What a four-helix-bundle target asks of a two-helix binder

The target is a PA2169 family four-helix-bundle protein from Gelidibacter, and the sequence shown may be one domain of it: MKTTLERARQKTNENNIDVLQAIIEKNYDARQGYRKAMMDVQDPELKNFMQQQARQRSNFTNEIDQQIRNLGDTPIENGSMAATLHRTWIDIKTRVASNADETIIEEVIRGEKAKVKEYKDALKNNLLAPQTHNLLQSQLKAIKNTLQDVKHFNAN
The starting binder, a 72-residue minibinder, is: NLAKIILEILQKIFDQLKPLLDFLKQIAKEASDGGGSDSSSFERKLEEAKEGIKPLMEMISFVAKLIQKLNQ

Predicted structure:
């Protein structure tokens, strides 16, 4: 028979896991997006930037993976089909664009803005354990820095 | 040349058809097997399918516009 405390802890873990599974999927998608962007941009500084972001997203997925496992579940292993279709659409736009790098920068900005919103929405959850909350807040801060950095490429 | 570009784009769209079909078959199977009991996974896949509609429609619309330019 579960105690009242045990039921509350289980519900909190399930809530945290649901949030983390959604976020890890978005980070798999972002990693694949940055790897594609790295291959497609022509400016060497942009290539290096995209590679760094792909590594950062890999780190995010590893951190989220570990937290999901600490809470007693197994993380999903794949990104989404929707993101694959979106990358195909970006690839098509880039093929016909007069400035491929500018097109890719614009899509990165759009994607990072969406990621900021997704993390902010996740952080509104009142049932996040301190470890989960602090992990997501740290990653959100890094994503906001990425958004600021990529806008500097657009200003140049 | 525009015709070559259109063929390249159609090939990119075509390359996504089998993975998309496989994904849709997965969703259909879960619906048939009474997906209500594992609603979290099924609901995520259904939402993912809805999110994929937008880029598909944009790709189709874009190709249609390029074909119209070919007639000009």
């Amino acid at each position: 028979m579960k105690t009242t405390l045990e039921r509350a802890r289980q519900k909190t873990n399930e809530n945290n896991i649901d949030v983390l599974q959604a976020i890890i999927e978005k980070n798999y998608d972002a990693r694949q997006g940055y790897r594609k962007a790295m291959m497609d941009v022509q400016d060497p500084e942009l290539k290096n930037f995209m590679q760094q972001q792909a590594r950062q997203r890999s780190n995010f997925t590893n951190e989220i993976d570990q937290q999901i496992r600490n809470l007693g579940d197994t993380p999903i292993e794949n990104g989404s089909m929707a993101a694959t279709l979106h990358r195909t659409w970006i690839d098509i736009k880039t093929r016909v664009a007069s400035n491929a790098d500018e097109t890719i920068i614009e899509e990165v900005i759009r994607g990072e803005k969406a990621k900021v919103k997704e993390y902010k929405d996740a952080l509104k959850n009142n049932l996040l354990a301190p470890q989960t909350h602090n992990l997501l807040q740290s990653q959100l801060k890094a994503i906001k820095n990425t958004l600021q950095d990529v806008k500097h490429f657009n200003a140049n | 040349n525009l015709a070559k570009i259109i063929l390249e784009i159609l090939q990119k769209i075509f390359d996504q058809l089998k993975p998309l079909l496989d994904f849709l078959k997965q969703i259909a199977k879960e619906a048939s097997d009474g997906g209500g009991s594992d609603s979290s996974s099924f609901e995520r896949k259904l939402e993912e399918a809805k999110e994929g509609i937008k880029p598909l429609m944009e790709m189709i619309s874009f190709v249609a516009k390029l074909i119209q330019k070919l007639n000009q």
Every structure and every effect on binding described here is the output of a prediction model; none has been measured in a laboratory.

Lys12 lies in the binder's first helix, so what happens with Lys12→Thr? Predicted affinity decreases. In the template, Lys12 lies against the target's Asp91 and forms a salt bridge with it. Thr12 touches the target's Ile92 instead and hydrogen-bonds to its Arg95, while the binder's Glu8 loses its salt bridge with that same arginine. A likely reason is that uncharged threonine cannot replace the lost charge pairing. Lys12 stays.

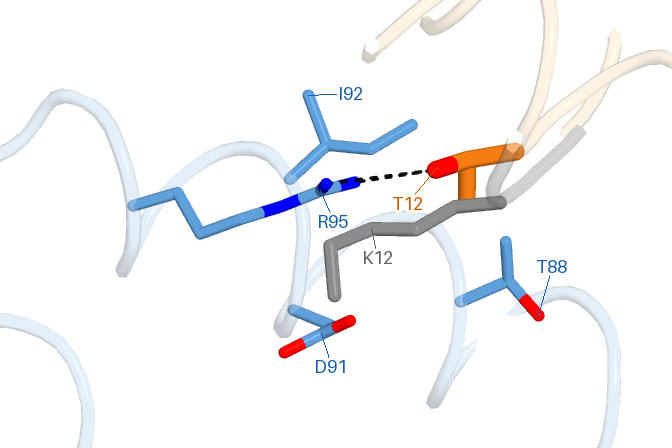
Lys12→Thr, with the old side chain gray, the new one orange, and target residues Thr88, Asp91, Ile92 and Arg95 blue. Throughout, dashed lines are the polar contacts of just the one model drawn; only those that persist from model to model count as bonds in the text.

Further along the same helix sits a proline that only grazes the target's Met81. What does Pro19→Ile do? Predicted affinity increases greatly, and Ile19 joins the template. The new side chain lies against the target's Met81 and Leu85. Nearby, the binder's Ile5 now reaches Arg95, Lys12 reaches Ile92 and Leu20 reaches Met81, although the salt bridges from Lys12 to Asp91 and from Glu51 to Lys26 disappear. The gain probably reflects added hydrophobic contact, perhaps helped by removing a residue that fits poorly within a helix.

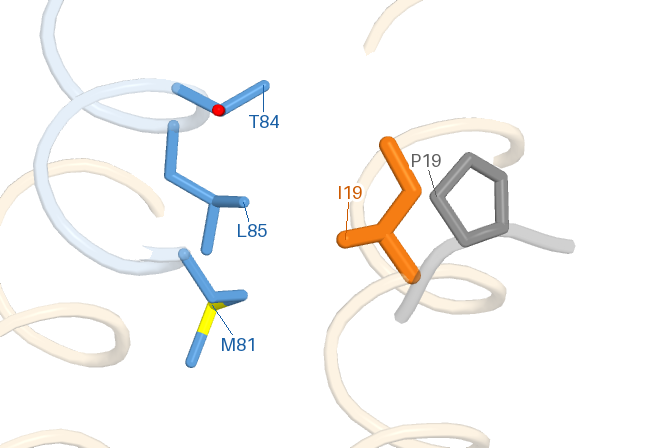
Pro19→Ile beside target residues Met81, Thr84 and Leu85.

Now take four substitutions at once, two in each helix: Ile5→Gln + Phe23→Pro + Ala49→Phe + Glu58→Tyr. Would you keep them? The set is predicted to be very harmful, and the template is unchanged. Before the change, Ile5 touches the target's Arg95, Phe23 covers Met81, Ala49 only brushes Met81, and Glu58 both touches and hydrogen-bonds to Trp89. Afterwards the model cannot place the binder reliably, so no new contacts can be read. Proline's tendency to disrupt helices is one plausible contributor, but the round cannot assign blame.

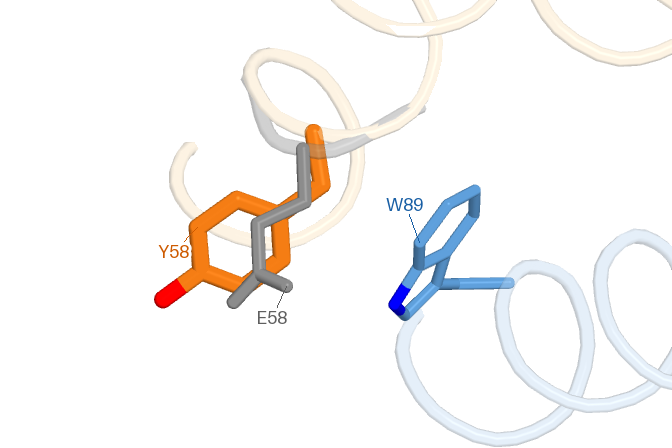
Glu58→Tyr beside target residue Trp89.

What if the surface becomes greasier, with Lys12→Leu + Gln16→Leu + Pro55→Ala + Glu58→Met? The modelled interaction gets much weaker, so none is carried forward. In the template, Lys12 lies along the target's Ile92, Gln16 touches Leu85 and Thr88 and hydrogen-bonds to the latter, Pro55 covers Leu85, His86 and Trp89, and Glu58 hydrogen-bonds to Trp89. No trustworthy arrangement emerges for the new set. Replacing polar groups that hydrogen-bond with purely hydrophobic ones may be part of the cost, though the four changes cannot be separated.

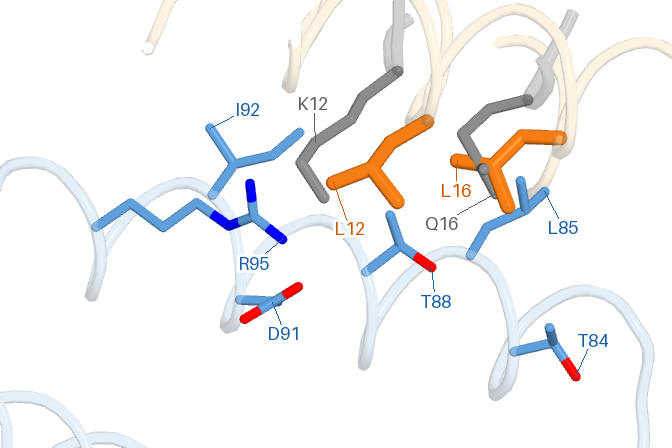
Gln16→Leu and Lys12→Leu beside target residues Thr84, Leu85, Thr88, Asp91, Ile92 and Arg95.

Could a smaller pair be tolerated: Phe23→Leu in the first helix + Glu51→Ile in the second? This pair ranks far lower, and the template keeps Phe23 and Glu51. Phe23 rests against the target's Met81, while Glu51 makes only slight contact with Ala82. The substituted binder has no dependable predicted position. Leucine is still hydrophobic, so lost greasiness at position 23 is not an obvious explanation; the known contacts leave the size of the drop unexplained.

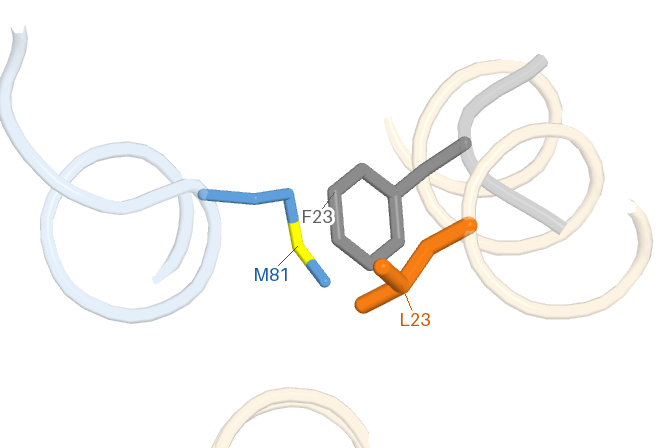
Phe23→Leu beside target residue Met81.

Next comes a loop change joined to one in the second helix: Asp38→Ser + Pro55→Leu. Which way does it go? Predicted affinity is higher, and both substitutions enter the template. Residue 38 has no lasting contact with the target before or after. Leu55 keeps Pro55's neighbors, the target's Leu85, His86 and Trp89, while the binder's Glu48 and Glu51 both gain contact with Ala82 and Met59 lets go of Thr88. Leucine may suit this hydrophobic patch and its helix better than proline, but the two substitutions were not tested apart.

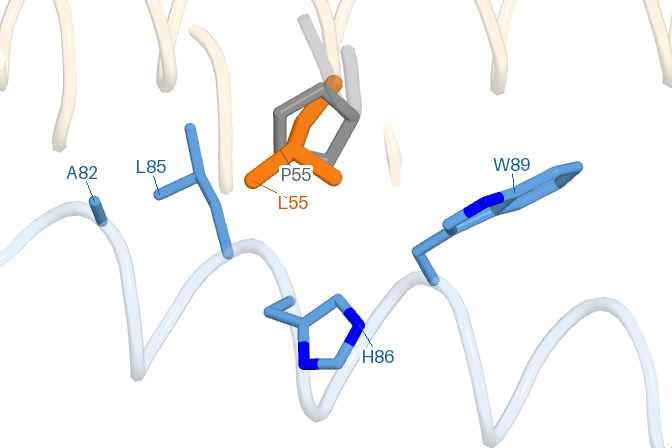
Pro55→Leu beside target residues Ala82, Leu85, His86 and Trp89.

Glu48, in the second helix, sits uncomfortably near the target's Glu25. So does Glu48→Val + Met59→Ile help? It is predicted to be strongly harmful, and the template stands. Despite the nearby like charge, Glu48 touches the target's Ser80, Met81 and Ala82 and hydrogen-bonds to the backbone of the last two. Met59 covers Leu85, Trp89 and Ile92. The new pair yields no settled binding position. Valine's side chain cannot hydrogen-bond, which may matter, although Met59 changed too.

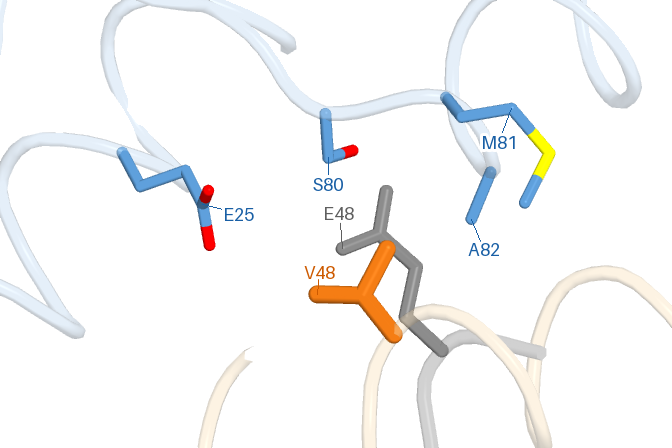
Glu48→Val beside target residues Glu25, Ser80, Met81 and Ala82.

What about one aromatic ring for another, Phe23→His, alone? Predicted affinity is lower, so Phe23 remains. Both side chains lie against the target's Met81, so the list of contacts does not change. Histidine is more polar than phenylalanine, and that could make it a poorer partner for a hydrophobic methionine.

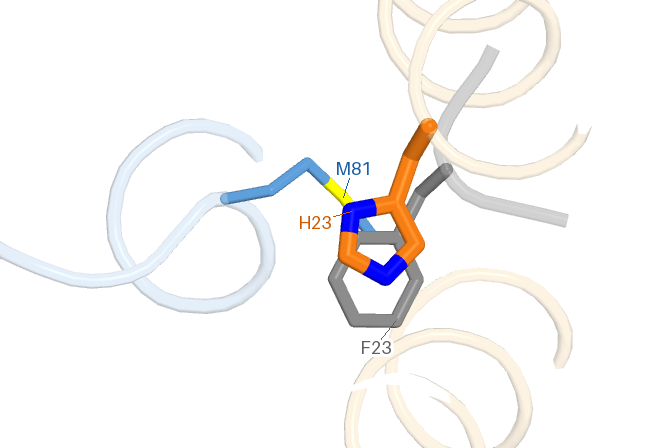
Phe23→His beside target residue Met81.

Suppose four positions change together: Ile9→Asp + Glu58→Pro + Met59→Lys + Phe62→Val. What follows? The modelled interaction is drastically weakened, and all four are left behind. In the template, Ile9 meets the target's Ile92; Glu58 hydrogen-bonds to Trp89; Met59 covers Leu85, Trp89 and Ile92; and Phe62 spans Trp89, Ile92 and Val96. The model no longer offers a credible complex. Putting charge at two hydrophobic contact points is a reasonable suspect, but only as part of the whole set.

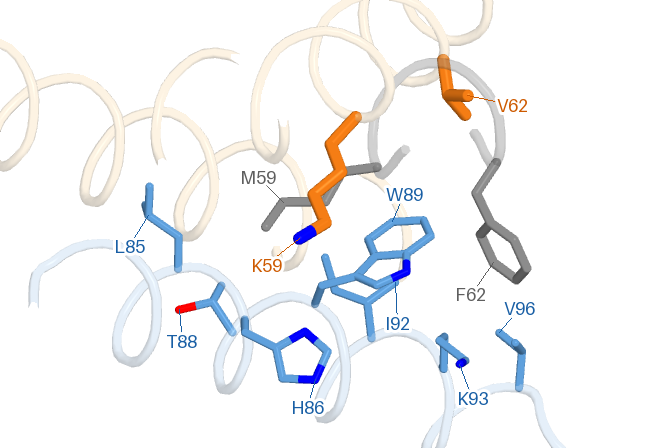
Met59→Lys and Phe62→Val beside target residues Leu85, Thr88, His86, Trp89, Ile92, Lys93 and Val96.

Does a bulkier side chain serve better at position 59, in Met59→Phe + Leu66→Glu? Predicted affinity falls steeply, and the template stays put. Met59 contacts the target's Leu85, Trp89 and Ile92, whereas Leu66, further along the second helix, just skims Val96. With the pair in place, the predicted position is unreliable. Phenylalanine's rigid ring may fit less easily than flexible methionine, yet the added charge at position 66 is an equally open possibility.

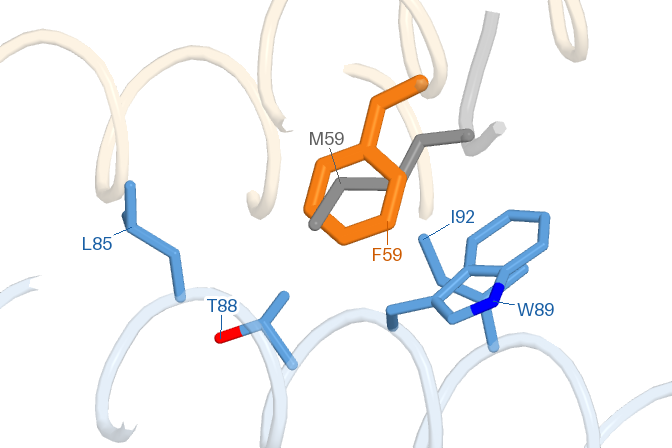
Met59→Phe beside target residues Leu85, Thr88, Trp89 and Ile92.

Consider two gentler-looking swaps, Leu20→Phe + Phe62→Tyr. Are they gentle? The pair ranks far lower and is not adopted. Here the contacts are readable: Phe20 touches the target's Met81 and adds Leu85, and Tyr62 keeps Trp89, Ile92 and Val96. The binder's Ile13, Leu56 and Met59 gain contacts, while Ile19 loses Leu85 and Leu55 loses Trp89. Those modest exchanges do not explain so large a drop.

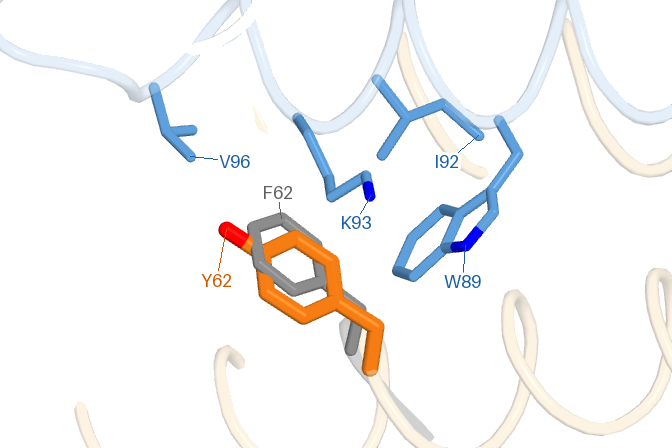
Phe62→Tyr beside target residues Trp89, Ile92, Lys93 and Val96.

Can branched and unbranched side chains trade places, as in Ile19→Leu + Leu55→Ile? The pair is predicted to be harmless, leaving affinity about level, and the template is kept. Leu19 touches the target's Met81, Thr84 and Leu85, where Ile19 had only Leu85. Ile55 retains Leu85, His86 and Trp89, and the binder's Met59 regains Thr88. All these side chains are hydrophobic and similar in size, which probably explains the small effect.

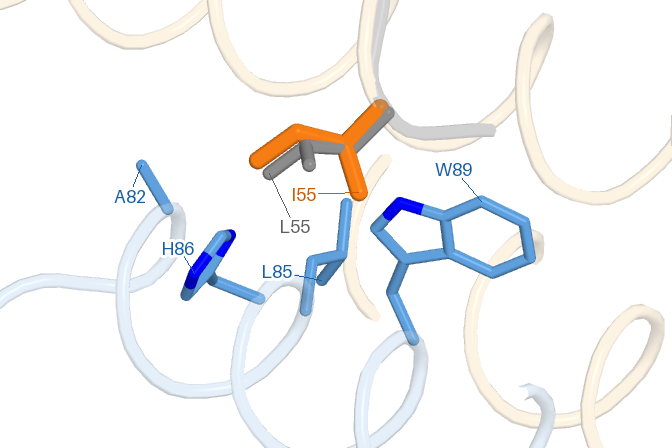
Leu55→Ile beside target residues Ala82, Leu85, His86 and Trp89.

How much does side-chain length matter in Glu8→Asp + Gln16→Leu + Glu48→Asp + Met59→Asp? The combination is predicted to be severely harmful; the template does not move. Asp8 still forms a salt bridge with the target's Arg95, and Leu16 still touches Leu85 and Thr88 but loses the hydrogen bond to Thr88. Asp48 keeps its backbone hydrogen bonds to Met81 and Ala82 but no longer lies against Ala82. Asp59 retains only Trp89, now with a hydrogen bond. The binder's Leu55 also drops Leu85 and Trp89, and Glu58 loses its hydrogen bond to Trp89. Losing hydrophobic cover is a likely factor.

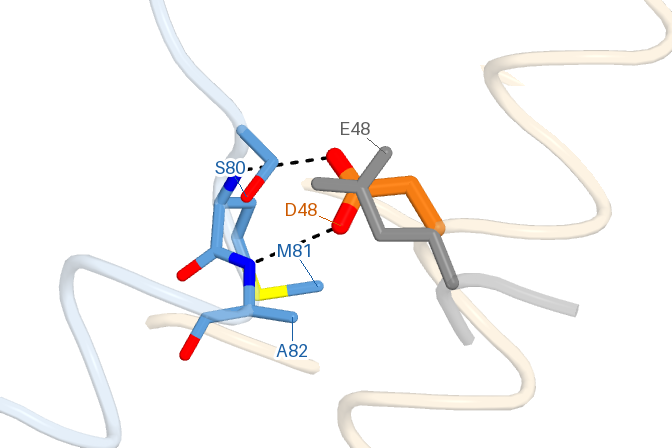
Glu48→Asp beside target residues Ser80, Met81 and Ala82.

What does Glu48→Phe do on its own? Predicted affinity plunges, so Glu48 is retained. The template's Glu48 touches the target's Ser80, Met81 and Ala82 and hydrogen-bonds to the backbone of Met81 and Ala82. With Phe48, the model finds no secure position. The substitution removes a like charge near Glu25, but phenylalanine's side chain cannot make those hydrogen bonds, and that may be the greater loss.

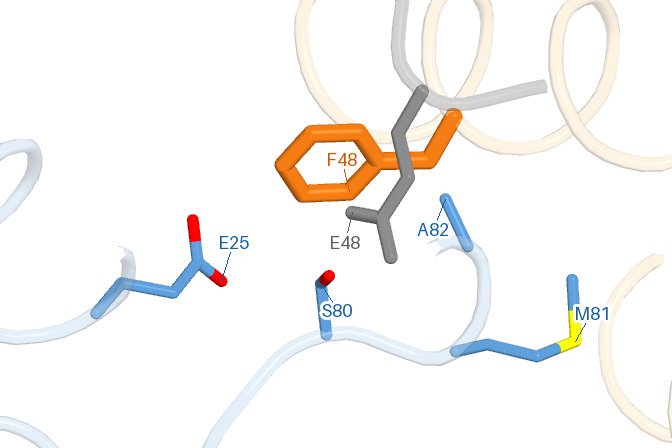
Glu48→Phe beside target residues Glu25, Ser80, Met81 and Ala82.

Now mix enlarging and trimming: Leu20→Phe + Glu48→Asp + Met59→Ala + Phe62→Leu. Is the balance favorable? No, the modelled interaction becomes far weaker, and the template is untouched. Phe20 gains the target's Leu85 beside Met81, and Asp48 holds its backbone hydrogen bonds to Met81 and Ala82. But Ala59 and Leu62 each keep only Trp89, giving up Ile92 among other contacts, and the binder's Glu58 loses its hydrogen bond to Trp89. The smaller side chains probably leave too little hydrophobic contact.

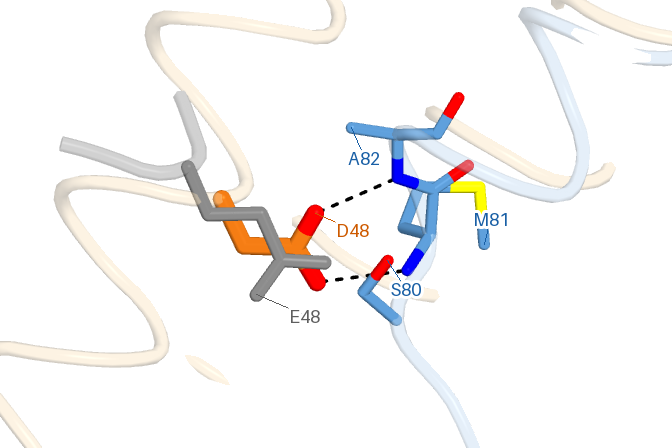
Glu48→Asp beside target residues Ser80, Met81 and Ala82.

What of Ile19→Met + Leu20→His + Phe23→Tyr, all in the first helix, + Asn71→Leu near the end of the second? Together they rank far lower, and none is kept. Met19 touches the target's Met81 and Thr84 instead of Leu85. His20 has only faint contact with Met81 and Leu85, whereas Leu20 sits firmly against Met81. Tyr23 still covers Met81, and residue 71 has no stable target contact either way. Added polarity at positions 20 and 23 may hurt beside hydrophobic residues, but the set hides each share.

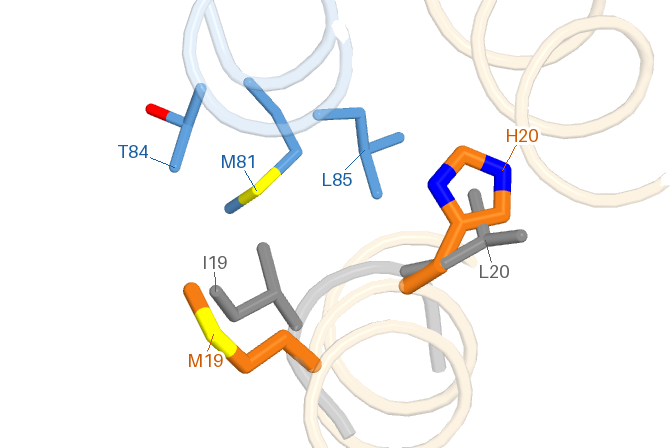
Ile19→Met and Leu20→His beside target residues Met81, Thr84 and Leu85.

Can Phe23→His fare differently in company: Phe23→His + Ser40→Ala + Ser41→Tyr + Glu48→Gln? Predicted affinity increases, and all four enter the template. His23 remains against the target's Met81. Ala40 touches Asp18, replacing Ser40's hydrogen bond to it, and Tyr41 has no steady target contact. Gln48 hydrogen-bonds to Glu25 and touches Ser80 and Ala82, while the binder's Arg44 and Lys45 gain salt bridges with Glu25. Replacing a negative side chain with a neutral one near Glu25 plausibly eases repulsion. His23 alone ranked lower, so the gain belongs to the set.

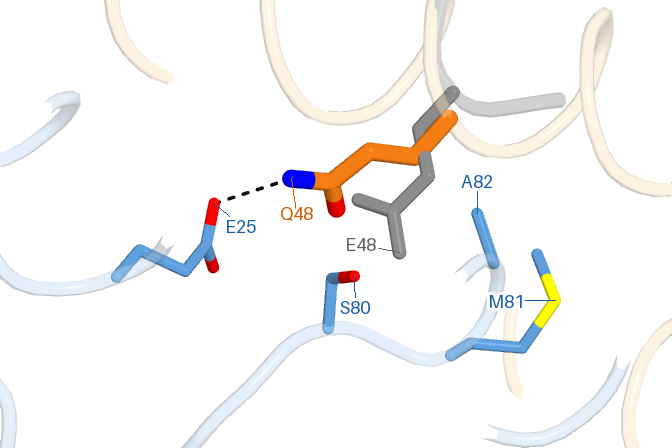
Glu48→Gln beside target residues Glu25, Ser80, Met81 and Ala82.

Is the hydrogen bond at position 16 essential? Try Gln16→Ser + Gln68→Lys. Predicted affinity is essentially unchanged, and the template keeps both glutamines. Ser16 still touches the target's Leu85 but loses Thr88, including the hydrogen bond. Residue 68 has no steady contact before or after, and the binder's Phe62 loses Lys93. The lost contacts suggest a cost that the prediction does not show.

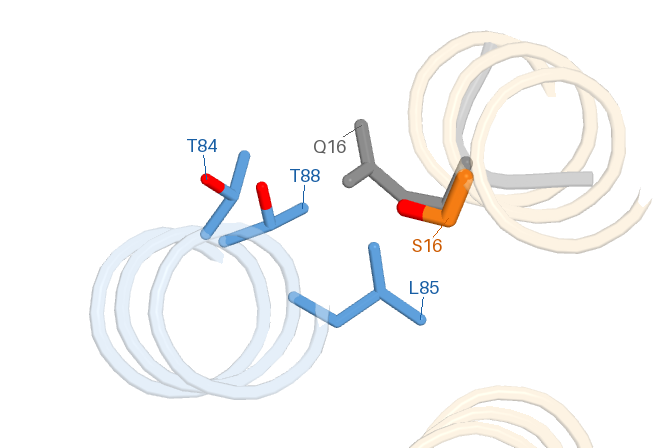
Gln16→Ser beside target residues Thr84, Leu85 and Thr88.

And what happens with Phe14→Lys in the first helix + Leu56→Ile in the second? This pair is predicted to be neutral, so the template remains as it is. Residue 14 has no steady target contact in either form. Ile56 rests against the target's Leu85 just as Leu56 does, although the binder's Met59 loses its own contact with Leu85. Similar hydrophobic character at position 56 is a sensible reason for the level result.

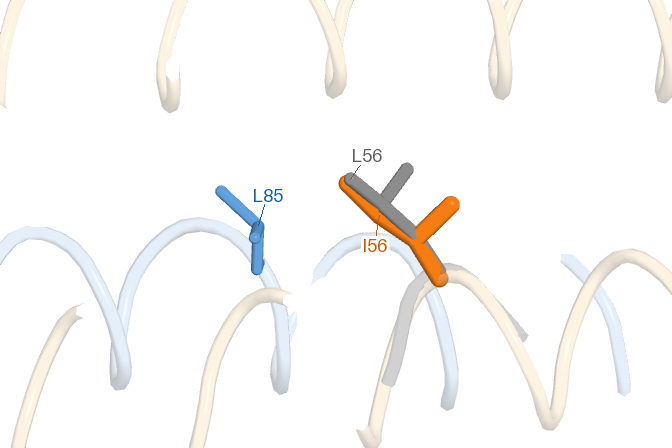
Leu56→Ile beside target residue Leu85.

The best design overall is therefore the template carrying Pro19→Ile, Phe23→His, Asp38→Ser, Ser40→Ala, Ser41→Tyr, Glu48→Gln and Pro55→Leu, with a large predicted gain over the start: NLAKIILEILQKIFDQLKILLDHLKQIAKEASDGGGSSSAYFERKLEQAKEGIKLLMEMISFVAKLIQKLNQ

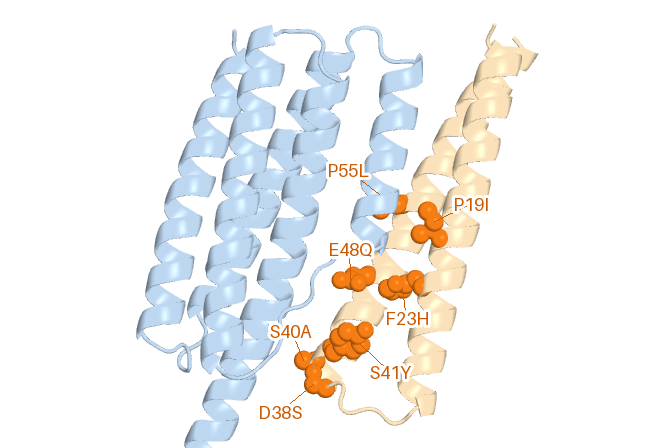
The whole final complex, with the target pale blue, the binder pale orange, and side chains that differ from the start shown as orange spheres.

What, then, does this target want from a binder? The predictions favor a hydrophobic strip facing the target's Met81, Leu85, Trp89 and Ile92. Position 19 wants a branched or similar aliphatic side chain: isoleucine clearly beats proline, and leucine looks comparable when paired with isoleucine at 55. Leucine or isoleucine also suits 55 and 56. Met59 and Phe62 cover much of the strip; every replacement tried there belongs to a losing set, so keeping them is prudent rather than proven.

Around that strip, polarity has its place. Lys12 is favored over threonine, Glu8 pairs with the target's Arg95, and Glu58 hydrogen-bonds to Trp89. Position 48 favors a polar side chain, with glutamine part of a winning set and phenylalanine strongly disfavored; Arg44 and Lys45 can then pair with the target's Glu25. Position 16 appears more forgiving, since serine costs nothing visible in its pair. At 23, phenylalanine beats histidine when tested alone, although histidine is carried in the best set, so reversing it there is an open question. Avoid proline at position 19, bulky hydrophobics at 48, and, more tentatively, charge or heavy trimming at 59.